The target is elongation factor 1-beta from a bony fish (Euteleosteomorpha), and the sequence used here may cover only one domain of it. The site combines a helical surface, rich in alanine and leucine, with a neighbouring loop.

Target sequence: MASGLSDLKGAEALNDYLSSRSYLAGFSPSQADHKAFKLLRRPPNPHHVHALRWYRHIAALQQDLHPDSSSE

Starting nanobody: QVQLVESGGGLVRTGGSLRLSCAASGSVDDDSVWKWYRQAPGLQREWIATIDDDGTTTYASSVEGRFTGSRENEETVYLYLNNLEPEDTAVYYCEVFVVALLRPYWGQGTQVTVSS

Predicted starting complex, target first:
Amino acid sequence: MASGLSDLKGAEALNDYLSSRSYLAGFSPSQADHKAFKLLRRPPNPHHVHALRWYRHIAALQQDLHPDSSSE
Amino acid sequence: QVQLVESGGGLVRTGGSLRLSCAASGSVDDDSVWKWYRQAPGLQREWIATIDDDGTTTYASSVEGRFTGSRENEETVYLYLNNLEPEDTAVYYCEVFVVALLRPYWGQGTQVTVSS
Repeated sequence: MASGLSDLKGAEALNDYLSSRSYLAGFSPSQADHKAFKLLRRPPNPHHVHALRWYRHIAALQQDLHPDSSSE
Repeated sequence: QVQLVESGGGLVRTGGSLRLSCAASGSVDDDSVWKWYRQAPGLQREWIATIDDDGTTTYASSVEGRFTGSRENEETVYLYLNNLEPEDTAVYYCEVFVVALLRPYWGQGTQVTVSS
């Protein structure tokens, strides 16, 4: 697992944070999840299993709410 | 970079109250998620409260009804500790997950000591 790299630091820290929780606030999706999803722009590295799980879940929620805005 | 500083701890008698504060030294957006933890001597760190991005608060059962978290602004949160018991003696920490940076930051902690 790469650490210390600027882009990978964000994904690694996010992955560790999500290891014990489904959403950034914990129990339900919030604006924090949607904003973080937009900042990532693409799926996390598959080695970051928790971040990838979370990302795909939020992507599905984003598609339901804003199908036209998911092009980014 | 974000640095968190907790304050407001001290010595208080059983039944007493304290207000803890946690202040960020940098810009923390209003979508960020704040949490309070504590660690008593010889025990693992225990989650006690979350103040999520819309201000909704949740609490561990051990403190629910006695502690209240609130967000003052984008950079400061409080934890009101009421009806304190000796078992509440611990170092209290805040954590903020800064959405713009996609990572959490921790403070150094503030000591709360409850005497009989």

Residues are numbered sequentially along each chain, with no antibody numbering scheme. At the start, the nanobody's CDR3 lies against the helices, touching target residues that include L14, Y17, A36 and L40, while CDR1 and CDR2 both reach A25 in the target's loop.

All structures and outcomes here are predicted by a model rather than measured, and real binding may differ. Each mutant is made from, and compared with, the best design so far, which we call the reference.

## Proline at 33

What happens with V to P at position 33, in CDR1? Predicted affinity increases, and the mutant becomes the reference. Valine rests on the target's L24 and A25, whereas proline keeps only A25. Extra contact cannot explain the gain, but proline restricts the backbone and may hold CDR1 in a shape that suits the site.

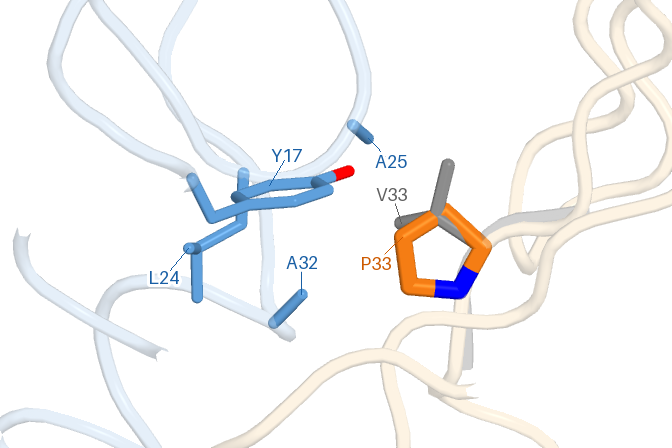
V to P at binder position 33 near the target's Y17, L24, A25 and A32, with the old side chain in gray, the new one in orange and target residues in blue. Dashes in these pictures mark polar contacts in a single prediction; the description keeps to bonds found in a majority of the models.

## Leucine at 50

How does T to L at position 50, in CDR2, fare? It is expected to enhance affinity, and is carried forward. Threonine only grazes the target's A25, while the longer, nonpolar leucine settles against it, a natural match for alanine's methyl group. Nearby, the binder's P33 gains contact with the target's A32, and the binder's K35 forms a hydrogen bond to the A25 backbone.

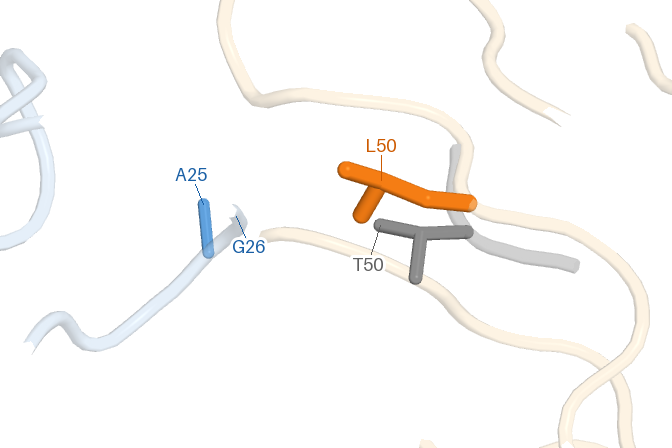
T to L at binder position 50, with the target's A25 and G26.

## Tryptophan at 31

What does D to W at position 31, in CDR1, do? The mutant outperforms in silico and takes over as the reference. Aspartate's salt bridge with the target's K35 is gone, but tryptophan still lies against that lysine, whose long carbon chain can suit a broad ring.

The binder's R103 and P104 lose touch with the target's A13, while its K35 gains a hydrogen bond to the target's L24 backbone and its E95 gains one to Y17. The benefit may come partly from this resettling.

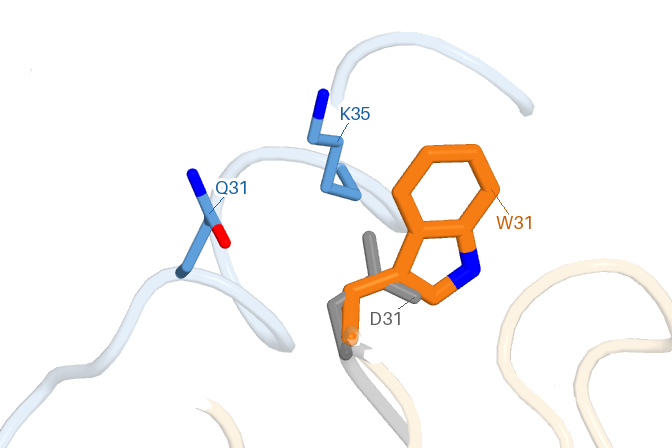
D to W at binder position 31, with the target's Q31 and K35.

## Threonine at 52

Does D to T at position 52, in CDR2, make a difference? Predicted affinity is essentially unchanged, so the reference stays. Aspartate brushes the target's A25 and S30, and threonine brushes only A25. Neither is closely engaged, which suggests that the negative charge matters little here.

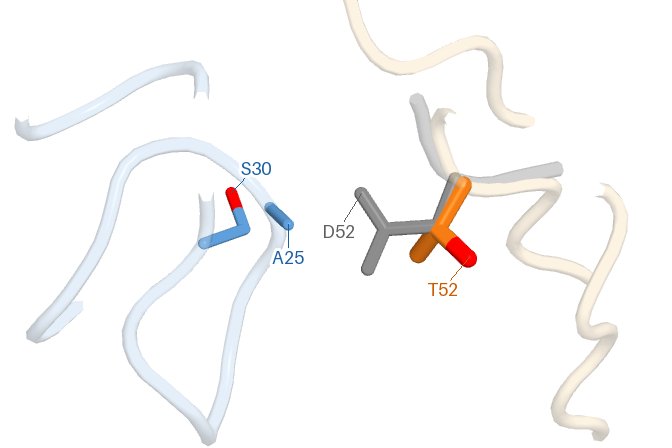
D to T at binder position 52, with the target's A25 and S30.

## Valine at 104

What follows from P to V at position 104, in CDR3? The mutant is predicted to bind much more weakly. Proline sits against the target's Y17, but with valine the pose shifts and the new side chain merely skims the target's L5. The binder's K35 also loses its hydrogen bonds to Y17 and the L24 backbone. Proline probably both shapes CDR3 and offers a snug surface to the tyrosine ring.

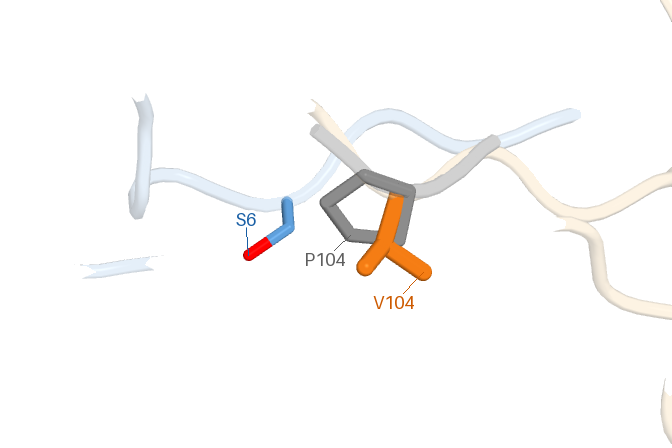
P to V at binder position 104, with the reference laid onto the mutant's pose and the target's S6 drawn.

## Leucine at 97

How does the interface respond to F to L at position 97, in CDR3? Predicted affinity decreases sharply. Phenylalanine spans a hydrophobic patch made of the target's L14, Y17 and L24. The mutant cannot be placed reliably, so its contacts are unknown, but leucine may be too small and the wrong shape to replace the flat ring.

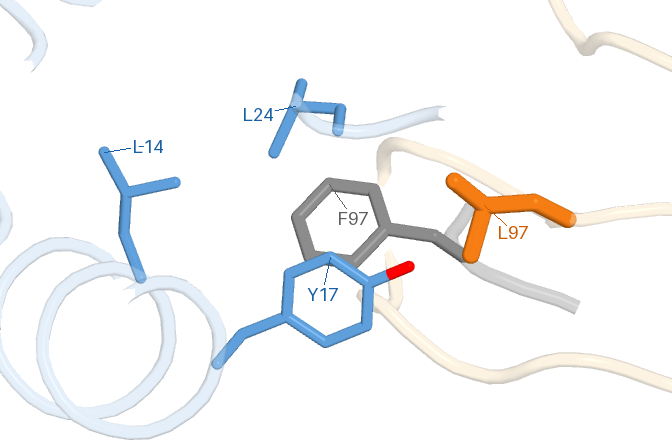
F to L at binder position 97, with the target's L14, Y17 and L24.

## Glycine at 99

What about V to G at position 99, also in CDR3? This is expected to reduce affinity greatly, and no trustworthy pose emerges. Valine nestles against the target's A32, K35 and A36, where the small alanines leave room for a branched side chain. Glycine would leave that space empty and could also loosen the loop.

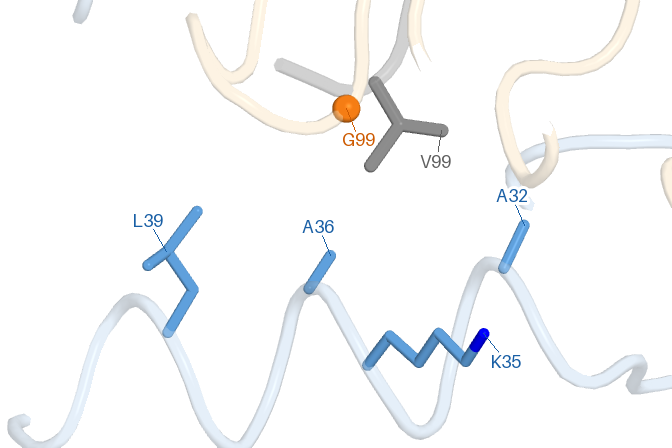
V to G at binder position 99, with the target's A32, K35, A36 and L39.

## Threonine at 50

With W31 now present, what does L to T at position 50 do? The mutant underperforms badly in silico. Threonine touches the target's A25, as leucine does, but the binder's E95 no longer packs against the target's Y17. The shorter, more polar side chain seems to support the wider interface less well, in line with the earlier swap in the other direction.

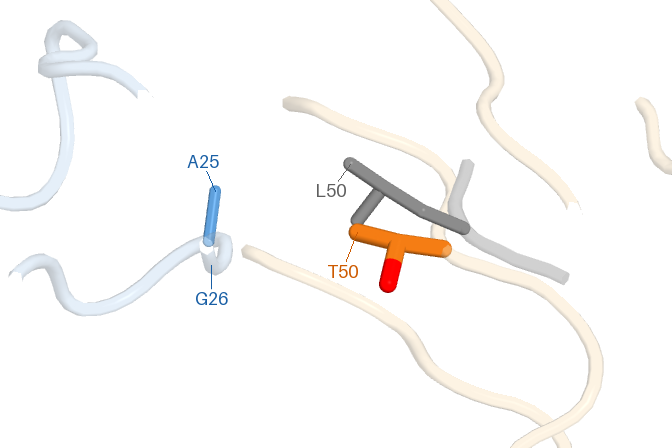
L to T at binder position 50, with the target's A25 and G26.

## Glutamine at 35

The binder's K35, in CDR1, lies near the target's R21, another positive charge, so how does K to Q at position 35 fare? Predicted affinity decreases. Glutamine removes the like-charge pairing, keeps hydrogen bonds to the target's Y17 and L24 backbone, and trades the backbone bond to A25 for one to G26.

The binder's W47 picks up the target's G26 and F27, and L102 picks up L39, but W31 comes away from the target's K35. These mixed changes give no clear explanation, though they show that relieving an apparent repulsion need not help.

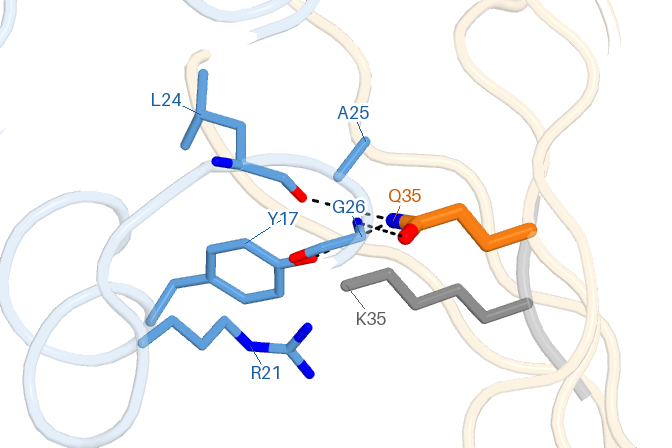
K to Q at binder position 35, with the target's Y17, R21, L24, A25 and G26.

## Phenylalanine at 50

What is the effect of L to F at position 50? The mutant is predicted to bind far more weakly. The ring keeps leucine's contact with the target's A25 and extends to G26, but the hydrogen bond from the binder's E95 to the target's Y17 disappears. Extra bulk against the loop may nudge the nanobody out of its preferred position.

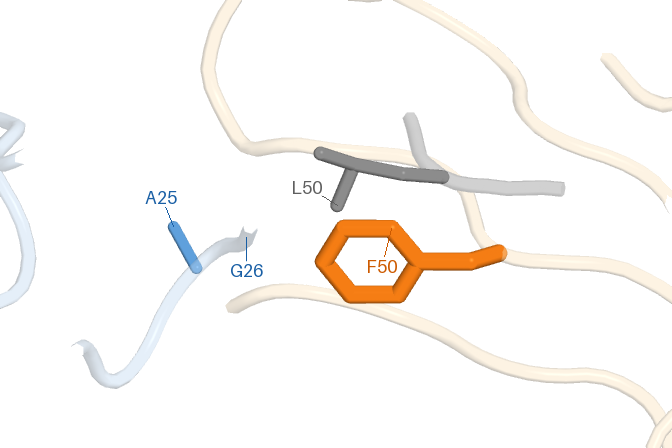
L to F at binder position 50, with the target's A25 and G26.

## Phenylalanine at 52

How does D to F at position 52 compare? Predicted affinity drops steeply. Phenylalanine presses on the target's A25, which aspartate hardly reaches, and again the binder's E95 loses its hydrogen bond to Y17. Since threonine is tolerated here, the ring's size or hydrophobicity is a likelier cause than the lost charge.

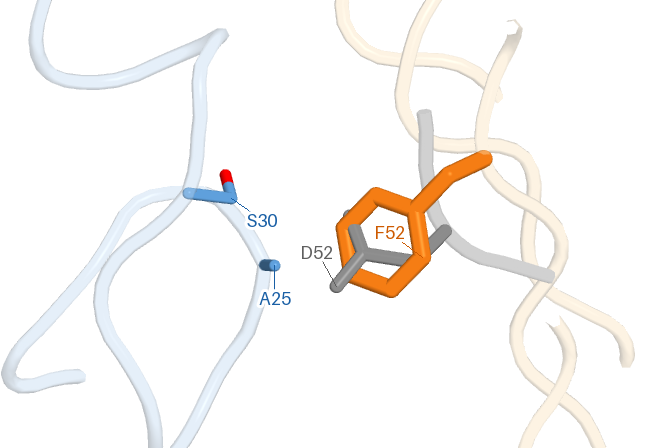
D to F at binder position 52, with the target's A25 and S30.

## Glutamine at 50

What comes of L to Q at position 50? A large loss of affinity is expected. Glutamine replaces leucine's packing on the target's A25 with a hydrogen bond to that residue's backbone. The binder's L102 gains contact with the target's L39, but E95 loses its bond to Y17. A polar contact appears to be a poor substitute for leucine's nonpolar fit.

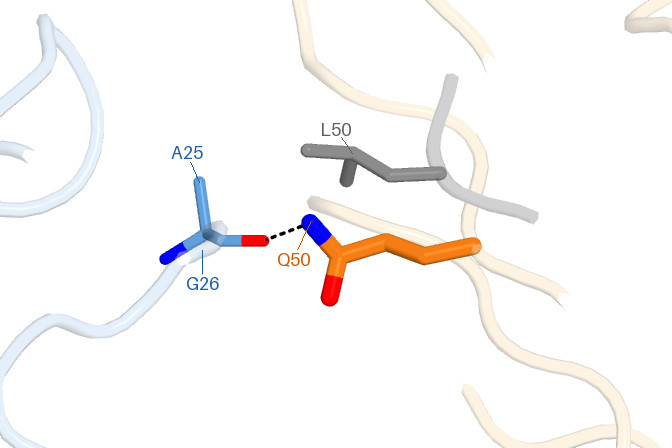
L to Q at binder position 50, with the target's A25 and G26.

## Alanine at 102

What happens with L to A at position 102, in CDR3? The mutant falls far behind in silico, and the model finds no convincing placement for it. Leucine covers the target's A36 and L40, on the hydrophobic face of a helix. Alanine's lone methyl group is probably too short to do the same.

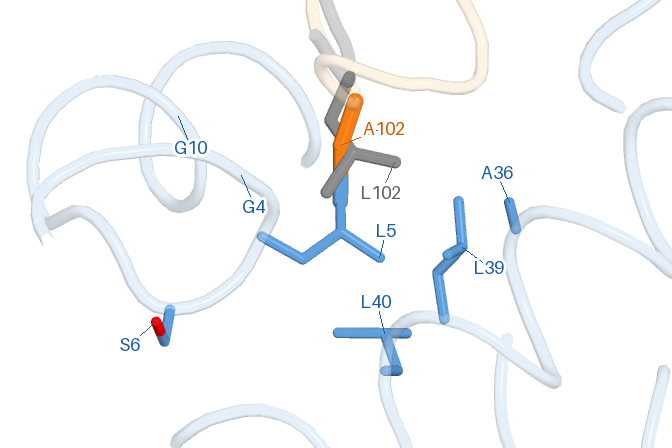
L to A at binder position 102, with target residues including A36, L39 and L40.

## Leucine at 95

How does E to L at position 95, in CDR3, turn out? It is expected to reduce affinity substantially. Glutamate both leans on the target's Y17 and hydrogen bonds to it, while leucine can only lean. The binder's P104 regains contact with the target's A13, evidently without making up the loss. This is the most direct hint that Y17 needs a polar partner as well as packing.

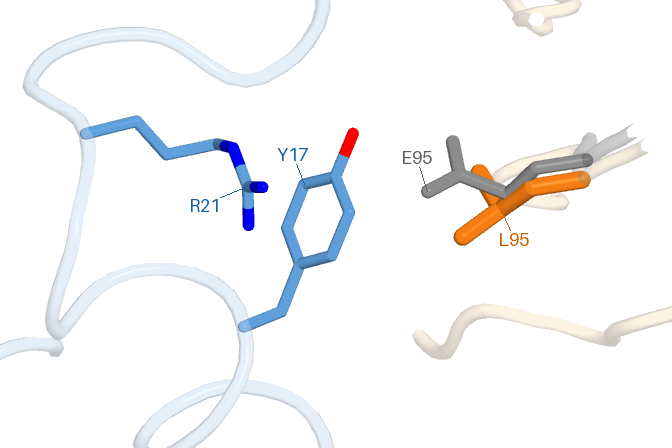
E to L at binder position 95, with the target's Y17 and R21.

## Valine at 33

With L50 and W31 in place, what does P to V at position 33 do? Predicted affinity falls a long way. Proline touches the target's A25 and A32, but valine reaches only A25. The binder's L102 gains the target's L39, while the bond between E95 and Y17 is lost. Proline is thus favored in both settings, consistent with a role in shaping CDR1.

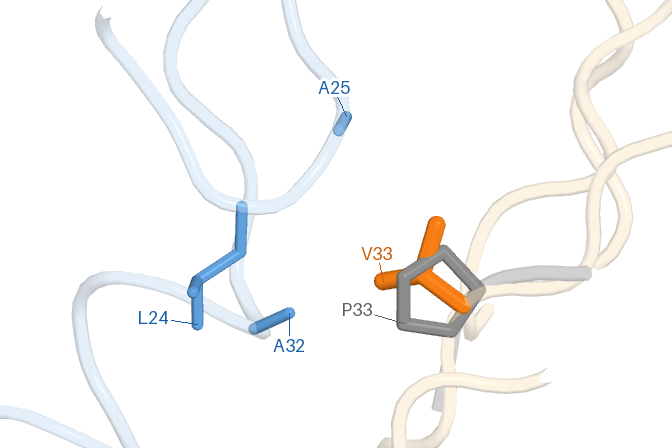
P to V at binder position 33, with the target's L24, A25 and A32.

## Isoleucine at 104

And P to I at position 104? The mutant is predicted to bind much more weakly, with no dependable pose to inspect. Isoleucine, like valine, is hydrophobic but lacks the ring that constrains the backbone. Together they suggest that proline's contact with the target's Y17 depends on its particular shape.

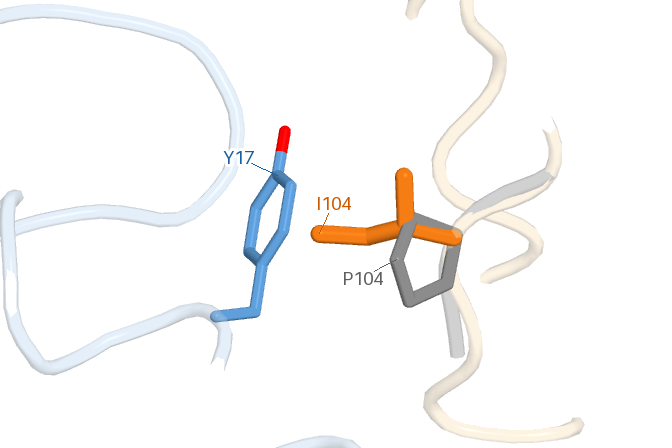
P to I at binder position 104, with the mutant laid onto the reference's pose and the target's Y17 drawn.

## Serine at 53

What does D to S at position 53, in CDR2, bring? The mutant is predicted to bind more tightly and becomes the reference. Aspartate lies against the target's Q31 and hydrogen bonds to the backbone of Q31 and A32, whereas serine makes only glancing contact with Q31. The contacts do not explain the gain. One possibility is that stripping water from the charged aspartate costs more than its hydrogen bonds return.

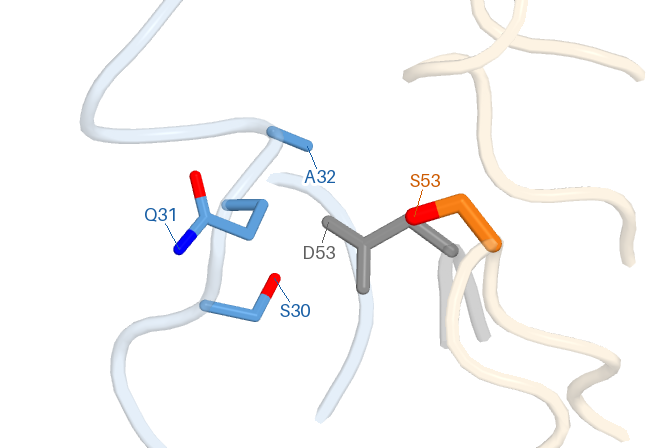
D to S at binder position 53, with the target's S30, Q31 and A32.

## Leucine at 31

How does W to L at position 31 fare? It underperforms in silico. Both side chains touch the target's Q31 and K35, and with leucine the binder's P104 gains A13. However, P33 loses the target's A32, and E95 loses its hydrogen bond to Y17. Tryptophan's broad ring may seat the nanobody better than either leucine or the original aspartate.

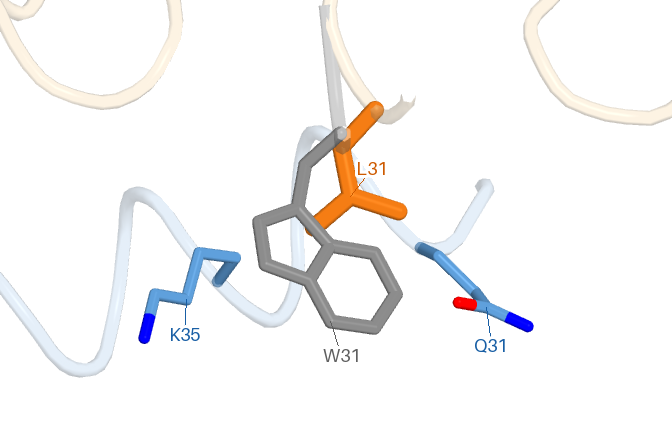
W to L at binder position 31, with the target's Q31 and K35.

## Tyrosine at 50

What is the result of L to Y at position 50? Predicted affinity decreases greatly. Tyrosine spreads over the target's A25, G26 and F27, where leucine meets only A25, so missing contact is not the explanation. As with phenylalanine, an aromatic ring may be too bulky to sit comfortably against this loop.

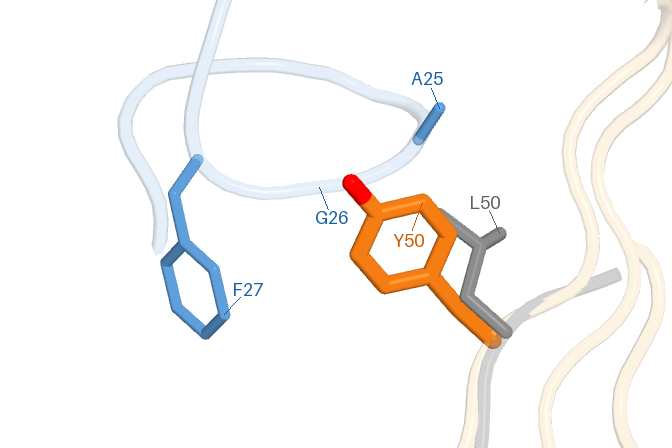
L to Y at binder position 50, with the target's A25, G26 and F27.

## What the target wants

The best design carries V to P at position 33, T to L at position 50, D to W at position 31 and D to S at position 53. It far outperforms the starting nanobody in silico, and its interface is predicted with confidence.

Final nanobody: QVQLVESGGGLVRTGGSLRLSCAASGSVDDWSPWKWYRQAPGLQREWIALIDSDGTTTYASSVEGRFTGSRENEETVYLYLNNLEPEDTAVYYCEVFVVALLRPYWGQGTQVTVSS

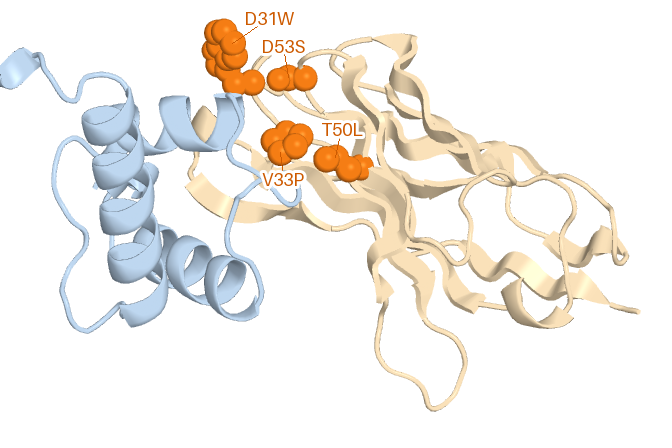
The final complex, with the target in pale blue, the binder in pale orange and side chains that differ from the start as orange spheres.

The predictions favor a hydrophobic CDR3 against the helices: an aromatic F97 over the target's L14, Y17 and L24, a branched V99 beside A32 and A36, and a long L102 on A36 and L40. The target's Y17 is a hub, packed by the binder's P104 and hydrogen bonded by its E95 and K35. The E95 bond vanishes in several mutants with lower predicted affinity, even when the mutation lies elsewhere.

In CDR1 and CDR2, the predictions favor a broad tryptophan at 31 against the target's Q31 and K35, a rigid proline at 33, and a medium-sized, nonpolar leucine at 50 against A25. Small polar residues suit 52, and serine is preferred to aspartate at 53. The binder's framework also meets the target's loop, with Y37 hydrogen bonding to R21 and W47 resting on F27, though neither position is tested.

The changes to avoid, according to the model, are trimming the hydrophobic side chains of CDR3, replacing either proline, removing the polar group at 95 or the charge at 35, and putting a polar residue at 50 or an aromatic ring at 50 or 52. At this site, a new contact appears to be worth little if it disturbs the fit around Y17.